Q: What kind of surface does this antibody Fv cover on its target, the C-terminal domain of the uncharacterized GST-like protein SMU_1296 from Streptococcus mutans serotype c?

A: It covers a patch of helices and connecting loops, where aromatic side chains lie among acidic and basic ones. The structures here are modeled, so every effect on binding is a prediction rather than a measurement.

Q: Here is the target: DWAQRTEVLNWLFWQMGAAPFVGGGFGHFFSYAPEKLEYPINRFTMETKRQLDLLNKELANKPYIAGEDYTIADIAIWSWYGRLAQDALYEGAYKFLALGTYQHLLDWTERIAQRPAVKRALEVDYKAIK

And here is the starting design: VH: QVQLQESGPGLVKPSETLSLTCTVSGFSMSFNDWHWVRQAPGKGLEWLGVIFVNEPPFYNTPFTSRLTISVDTSKNQFSLKLSSVTAADTAVYYCARDDILAIDHWGQGTLVTVSS VL: EIVLTQSPDFQSVTPKEKVTITCRASQSIFNGVHWYQQKPDQSPKLLIKHANQLESGIPSRFSGSGSGTDFTLTINSLEAEDAATYYCQQDYSVPETFGQGTKLEIK

Numbering runs sequentially along each chain, not by an antibody scheme, and binder residues are marked VH or VL. The first round puts arginine in place of VL Gly32, in CDR-L1. What happens?

A: The glycine has no consistent contact with the target. The arginine variant outperforms the start in silico by a wide margin and becomes the best design so far. Its new side chain forms a salt bridge with target Asp87 and lies against target Tyr94 and Lys95. Elsewhere, VL Glu96 pairs with that lysine and VH Phe58 meets target Thr101, while VL Tyr92 stops packing against target Tyr94 and VL Ser93 loses its hydrogen bond to target Gln103. The added pairing and packing probably outweigh the cost of a positive charge near the lysine.

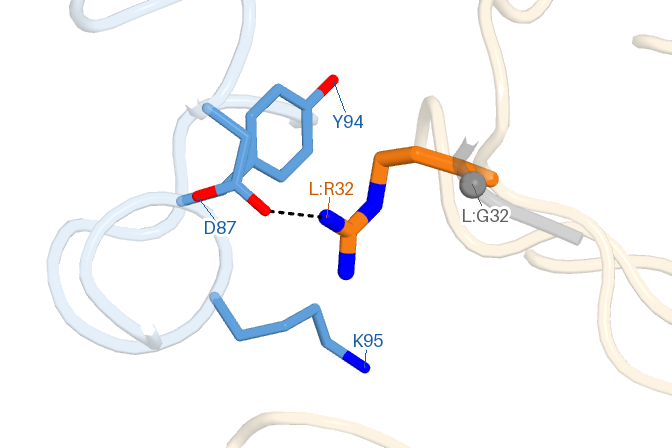
Arginine in place of VL Gly32, with the old residue gray, the new side chain orange, and target Asp87, Tyr94 and Lys95 blue. In every panel, a dashed line is a polar contact in that particular model; a bond that most other predictions lack is treated as absent in the text.

Q: With that arginine kept, what about asparagine in place of VL Asp91, in CDR-L3?

A: The aspartate rests against target Lys95 and forms a salt bridge with it. The variant is predicted to bind far more weakly and is set aside. Its pose is too uncertain to describe new contacts, but since asparagine is similar in size and neutral, the lost charge is the likely cause.

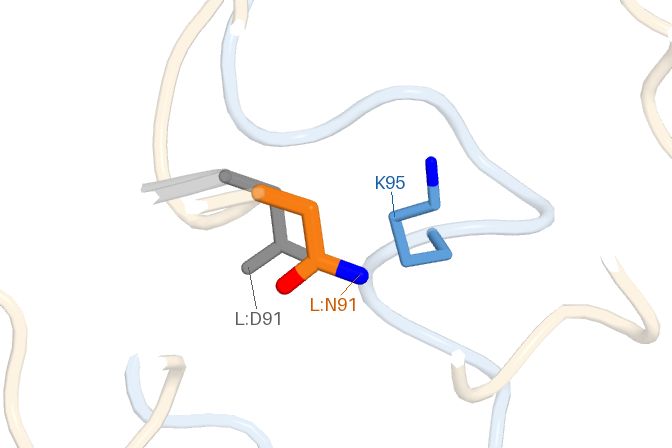
Asparagine in place of VL Asp91, shown with target Lys95.

Q: How does tyrosine in place of VH Phe58, in CDR-H2, fare?

A: The phenylalanine leans on target Thr101. The predicted effect is neutral, so phenylalanine stays. Tyrosine makes the same contact, and its hydroxyl appears to add nothing.

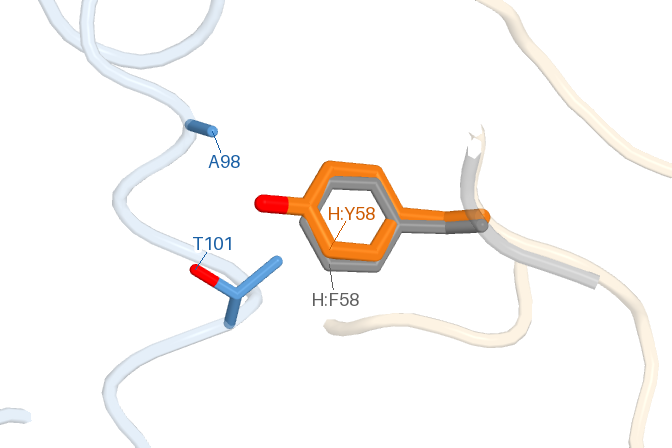
Tyrosine in place of VH Phe58, with target Ala98 and Thr101.

Q: And proline in place of VH Ile100, in CDR-H3?

A: The isoleucine sits against target Phe30, Gly92 and Phe96. Proline underperforms in silico and is not kept. It touches target Lys95 and Phe96 but leaves the other two, while VH Ser30 gains a hydrogen bond to target Glu38. Proline restricts the backbone and lacks an amide hydrogen, which may suit this loop poorly.

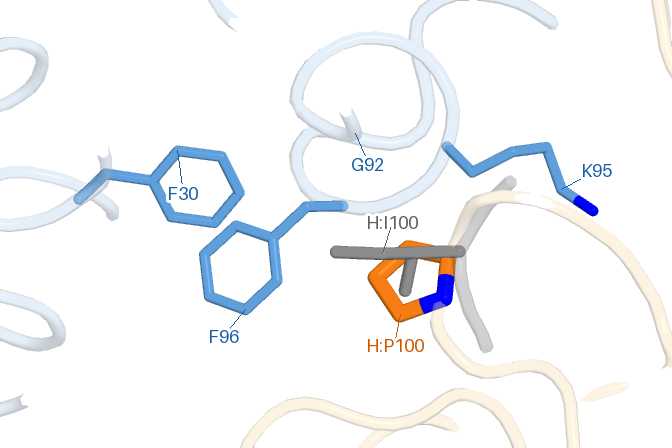
Proline in place of VH Ile100, with target Phe30, Gly92, Lys95 and Phe96.

Q: What does glutamine in place of VH Phe52, in CDR-H2, do?

A: In the best design so far, this ring contacts target Phe96. The predicted effect is positive, and the change is carried forward. Glutamine still lies against that residue and also hydrogen-bonds to its backbone. Hydrogen bonds appear from VH Ser30 to target Glu38 and from VL Ser93 to target Gln103, and VH Phe58 reaches target Ala98. The gain plausibly comes from an amide satisfying a backbone group that a phenyl ring cannot.

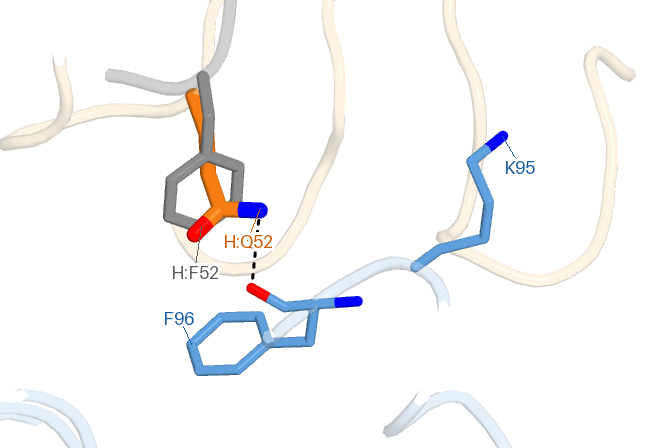
Glutamine in place of VH Phe52, with target Lys95 and Phe96.

Q: On that design, what about tyrosine in place of VH Ile100?

A: The isoleucine still touches target Phe30, Gly92 and Phe96. Tyrosine performs about equally in silico, so isoleucine remains. The ring trades target Phe30 for Lys95, and VH Gln52 bonds to that lysine's backbone. However, VL Arg32 no longer packs against the lysine, and VH Ser30 loses its bond to target Glu38. The gains and losses may cancel.

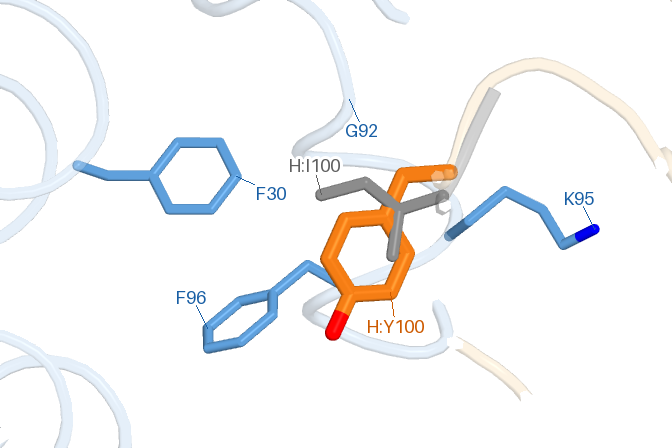
Tyrosine in place of VH Ile100, with target Phe30, Gly92, Lys95 and Phe96.

Q: What comes of aspartate in place of VH Glu55, in CDR-H2?

A: The glutamate lies along target Lys49 in a salt bridge. Predicted binding is essentially unchanged, and glutamate stays. Aspartate gives up the packing but keeps the charge pair, suggesting that length matters little here.

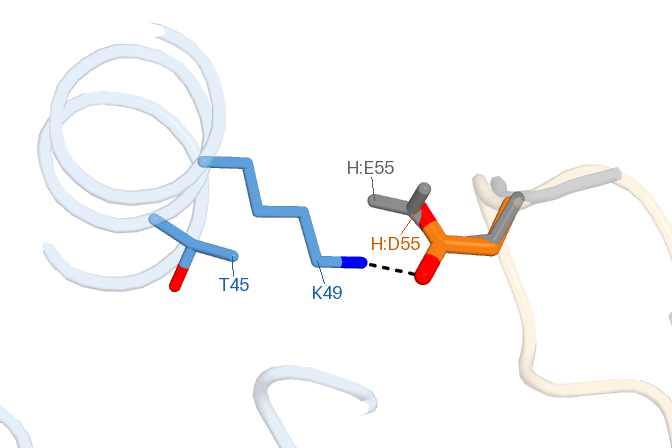
Aspartate in place of VH Glu55, with target Thr45 and Lys49.

Q: And threonine in place of VH Ile100?

A: Against isoleucine, with its contacts to target Phe30, Gly92 and Phe96, the predicted effect is neutral, and the change is not adopted. Threonine keeps only the latter two. Since both tyrosine and threonine give up target Phe30 without penalty, proline's trouble more likely lies in its backbone.

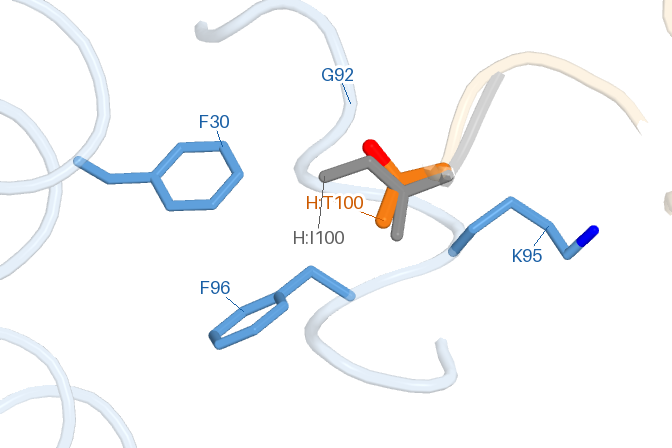
Threonine in place of VH Ile100, with target Phe30, Gly92, Lys95 and Phe96.

Q: How about glutamine in place of VH Phe58?

A: The ring now spans target Ala98 and Thr101. The variant is predicted to bind about as tightly, so phenylalanine is retained. Glutamine touches just the threonine, which suggests that this contact does not need an aromatic ring.

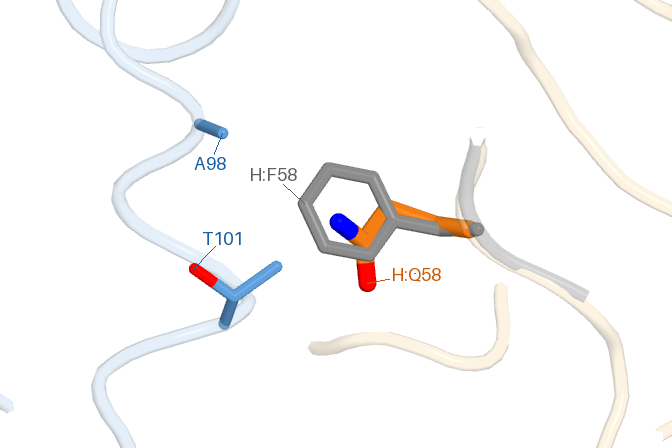
Glutamine in place of VH Phe58, with target Ala98 and Thr101.

Q: The next round puts glycine in place of VH Asp98, in CDR-H3. What is the result?

A: The aspartate forms a salt bridge with target Lys95. The predicted effect is strongly negative, and aspartate stays. Glycine makes no lasting contact with the target. VH Asp33 pairs with the lysine instead and VH Gln52 bonds to its backbone, while VL Arg32 stops packing against it. The substitute pairing apparently cannot replace the original, and glycine may also loosen the loop.

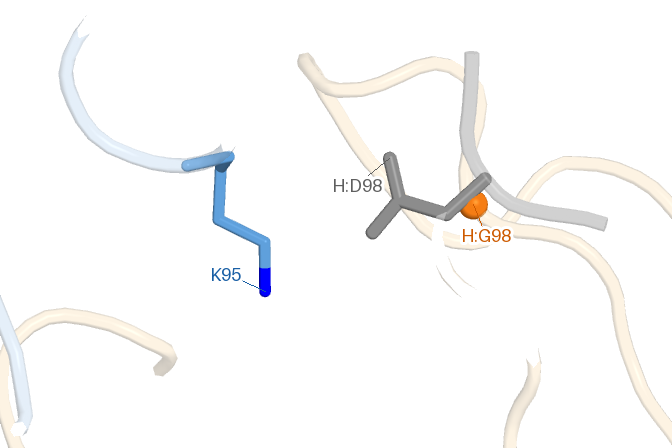
Glycine in place of VH Asp98, shown with target Lys95.

Q: What about asparagine in place of VL Tyr92, in CDR-L3?

A: The tyrosine hydrogen-bonds through its backbone to target Tyr94 and rests on target Leu106. Asparagine is predicted to bind more weakly and is dropped. It keeps the backbone bond and adds another hydrogen bond to the same residue, but the leucine contact disappears, as does the bond from VL Ser93 to target Gln103. A small polar group probably cannot make up for a ring covering nonpolar surface.

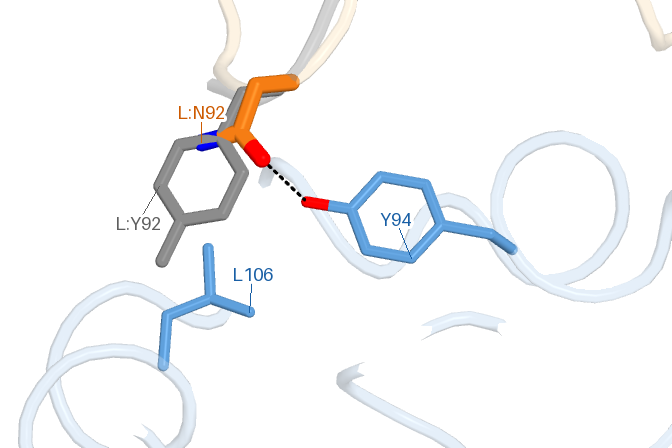
Asparagine in place of VL Tyr92, with target Tyr94 and Leu106.

Q: And phenylalanine in place of VH Leu101, in CDR-H3?

A: The leucine touches target Glu91. The two versions come out level in silico, so leucine remains. The ring also reaches target Gly92, but the extra contact seems to count for little.

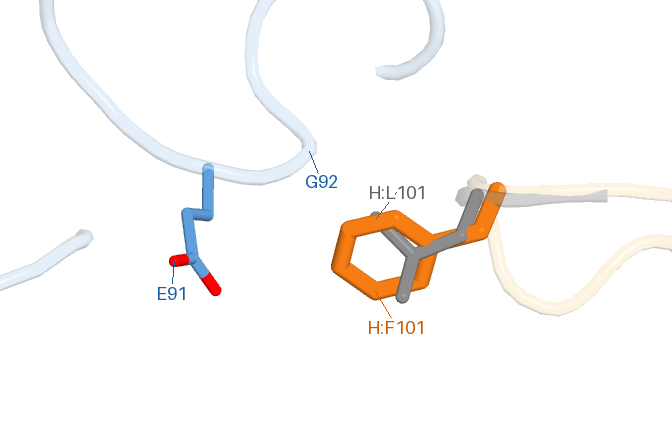
Phenylalanine in place of VH Leu101, with target Glu91 and Gly92.

Q: What does tyrosine in place of VH Phe31, in CDR-H1, do?

A: The phenylalanine nestles among target Lys36, Glu38, Ile41 and Phe96. Predicted binding holds steady, and the change is not kept. Tyrosine retains only target Ile41 and Phe96, while VH Ser30 loses its bond to target Glu38 and VH Ile100 gains contact with target Lys95. The nonpolar contacts that both rings share may be the ones that matter.

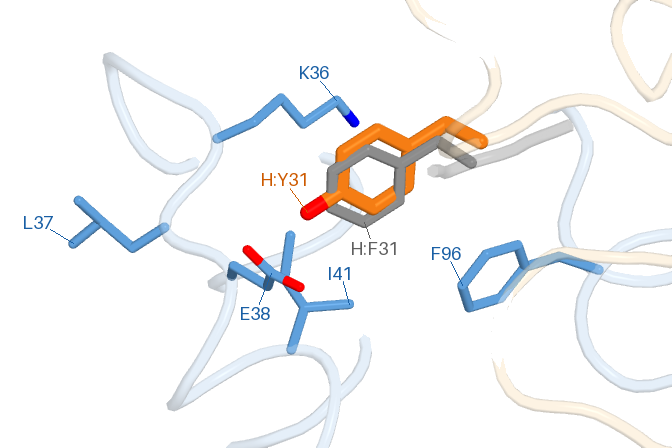
Tyrosine in place of VH Phe31, with target Lys36, Leu37, Glu38, Ile41 and Phe96.

Q: How does leucine in place of VL Val94, in CDR-L3, compare?

A: The valine lies against target Gly100 and Thr101, with a hydrogen bond between its backbone and the glycine's. The predicted effect is neutral, and valine stays. Leucine preserves all of this, though VH Phe58 slips off target Ala98. A backbone bond is presumably indifferent to so modest a swap.

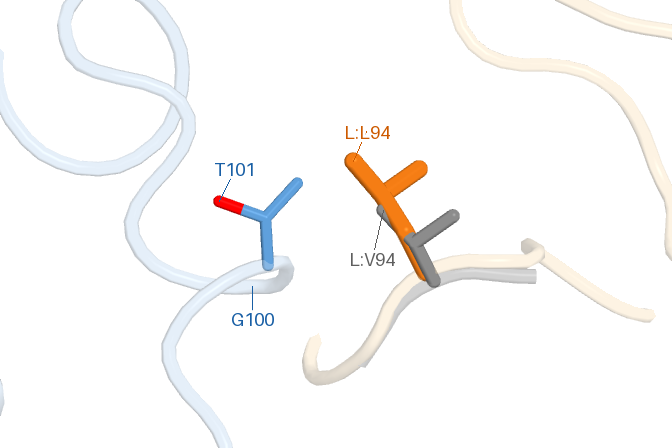
Leucine in place of VL Val94, with target Gly100 and Thr101.

Q: And glutamine in place of VL Glu55, in CDR-L2?

A: This glutamate has no persistent partner on the target. The variant matches the best design so far in silico and is not adopted. Glutamine finds no partner either, probably because the position lies outside the interface.

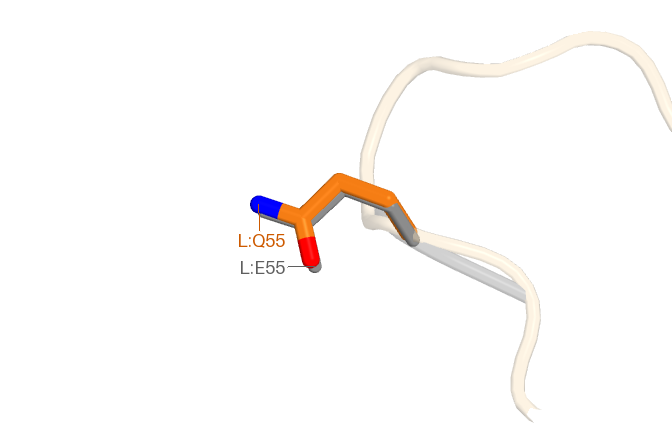
Glutamine in place of VL Glu55, with no target residue near enough to draw.

Q: What happens with arginine in place of VL Phe30, in CDR-L1?

A: The phenylalanine rests on target Gln86. The variant is predicted to bind more tightly and is carried forward. Arginine keeps that contact, hydrogen-bonds to the backbone of target Ala85, and lies against target Glu110 in a salt bridge. Its long stem likely stands in for the ring, while its charged tip reaches polar partners the ring could not use.

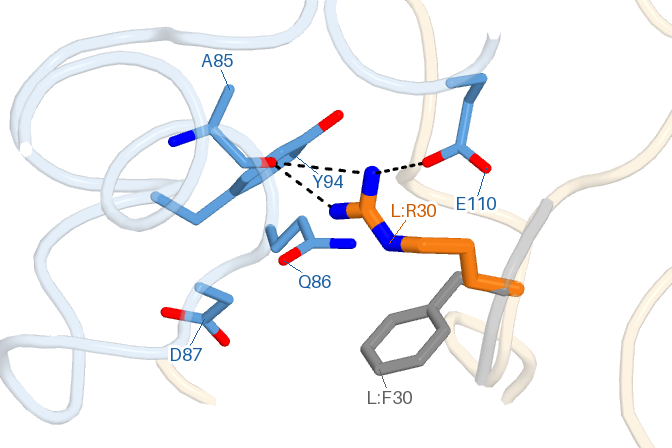
Arginine in place of VL Phe30, with target Ala85, Gln86, Asp87, Tyr94 and Glu110.

Q: Which design is best overall?

A: It combines arginine in place of VL Gly32, glutamine in place of VH Phe52 and arginine in place of VL Phe30, and it far outperforms the start in silico. Its sequence is: VH: QVQLQESGPGLVKPSETLSLTCTVSGFSMSFNDWHWVRQAPGKGLEWLGVIQVNEPPFYNTPFTSRLTISVDTSKNQFSLKLSSVTAADTAVYYCARDDILAIDHWGQGTLVTVSS VL: EIVLTQSPDFQSVTPKEKVTITCRASQSIRNRVHWYQQKPDQSPKLLIKHANQLESGIPSRFSGSGSGTDFTLTINSLEAEDAATYYCQQDYSVPETFGQGTKLEIK

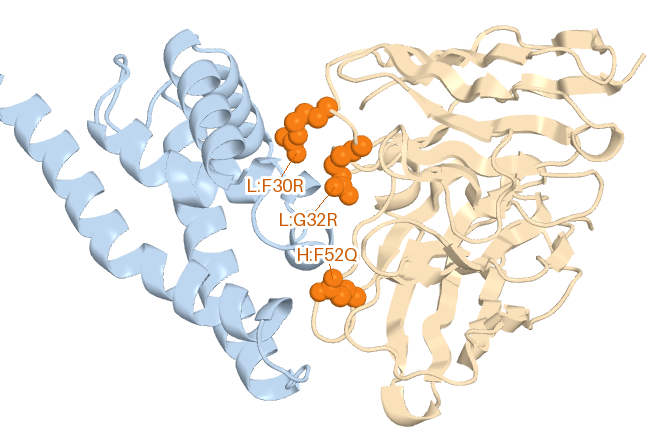
The whole final complex, with the target pale blue, the binder pale orange and the side chains that differ from the start as orange spheres.

Q: So what does this target want from a binder?

A: Above all, the predictions favor matched charges. Target Lys95 calls for acids at VL Asp91 and VH Asp98, with VL Glu96 joining them, while target Asp87 and Glu110 suit VL Arg32 and VL Arg30, respectively.

They also favor a ring at VL Tyr92 to cover target Leu106, and an amide at VH Gln52 to meet the backbone of target Phe96. VH Phe31 and VH Ile100 pack around that same phenylalanine, the former tolerating tyrosine and the latter tyrosine or threonine. VH Glu55, VH Phe58, VH Leu101 and VL Val94 accept the alternatives tried without gain.

The changes to avoid, by these predictions, are removing either aspartate beside target Lys95, putting proline in place of VH Ile100, and trading the ring of VL Tyr92 for a small polar side chain.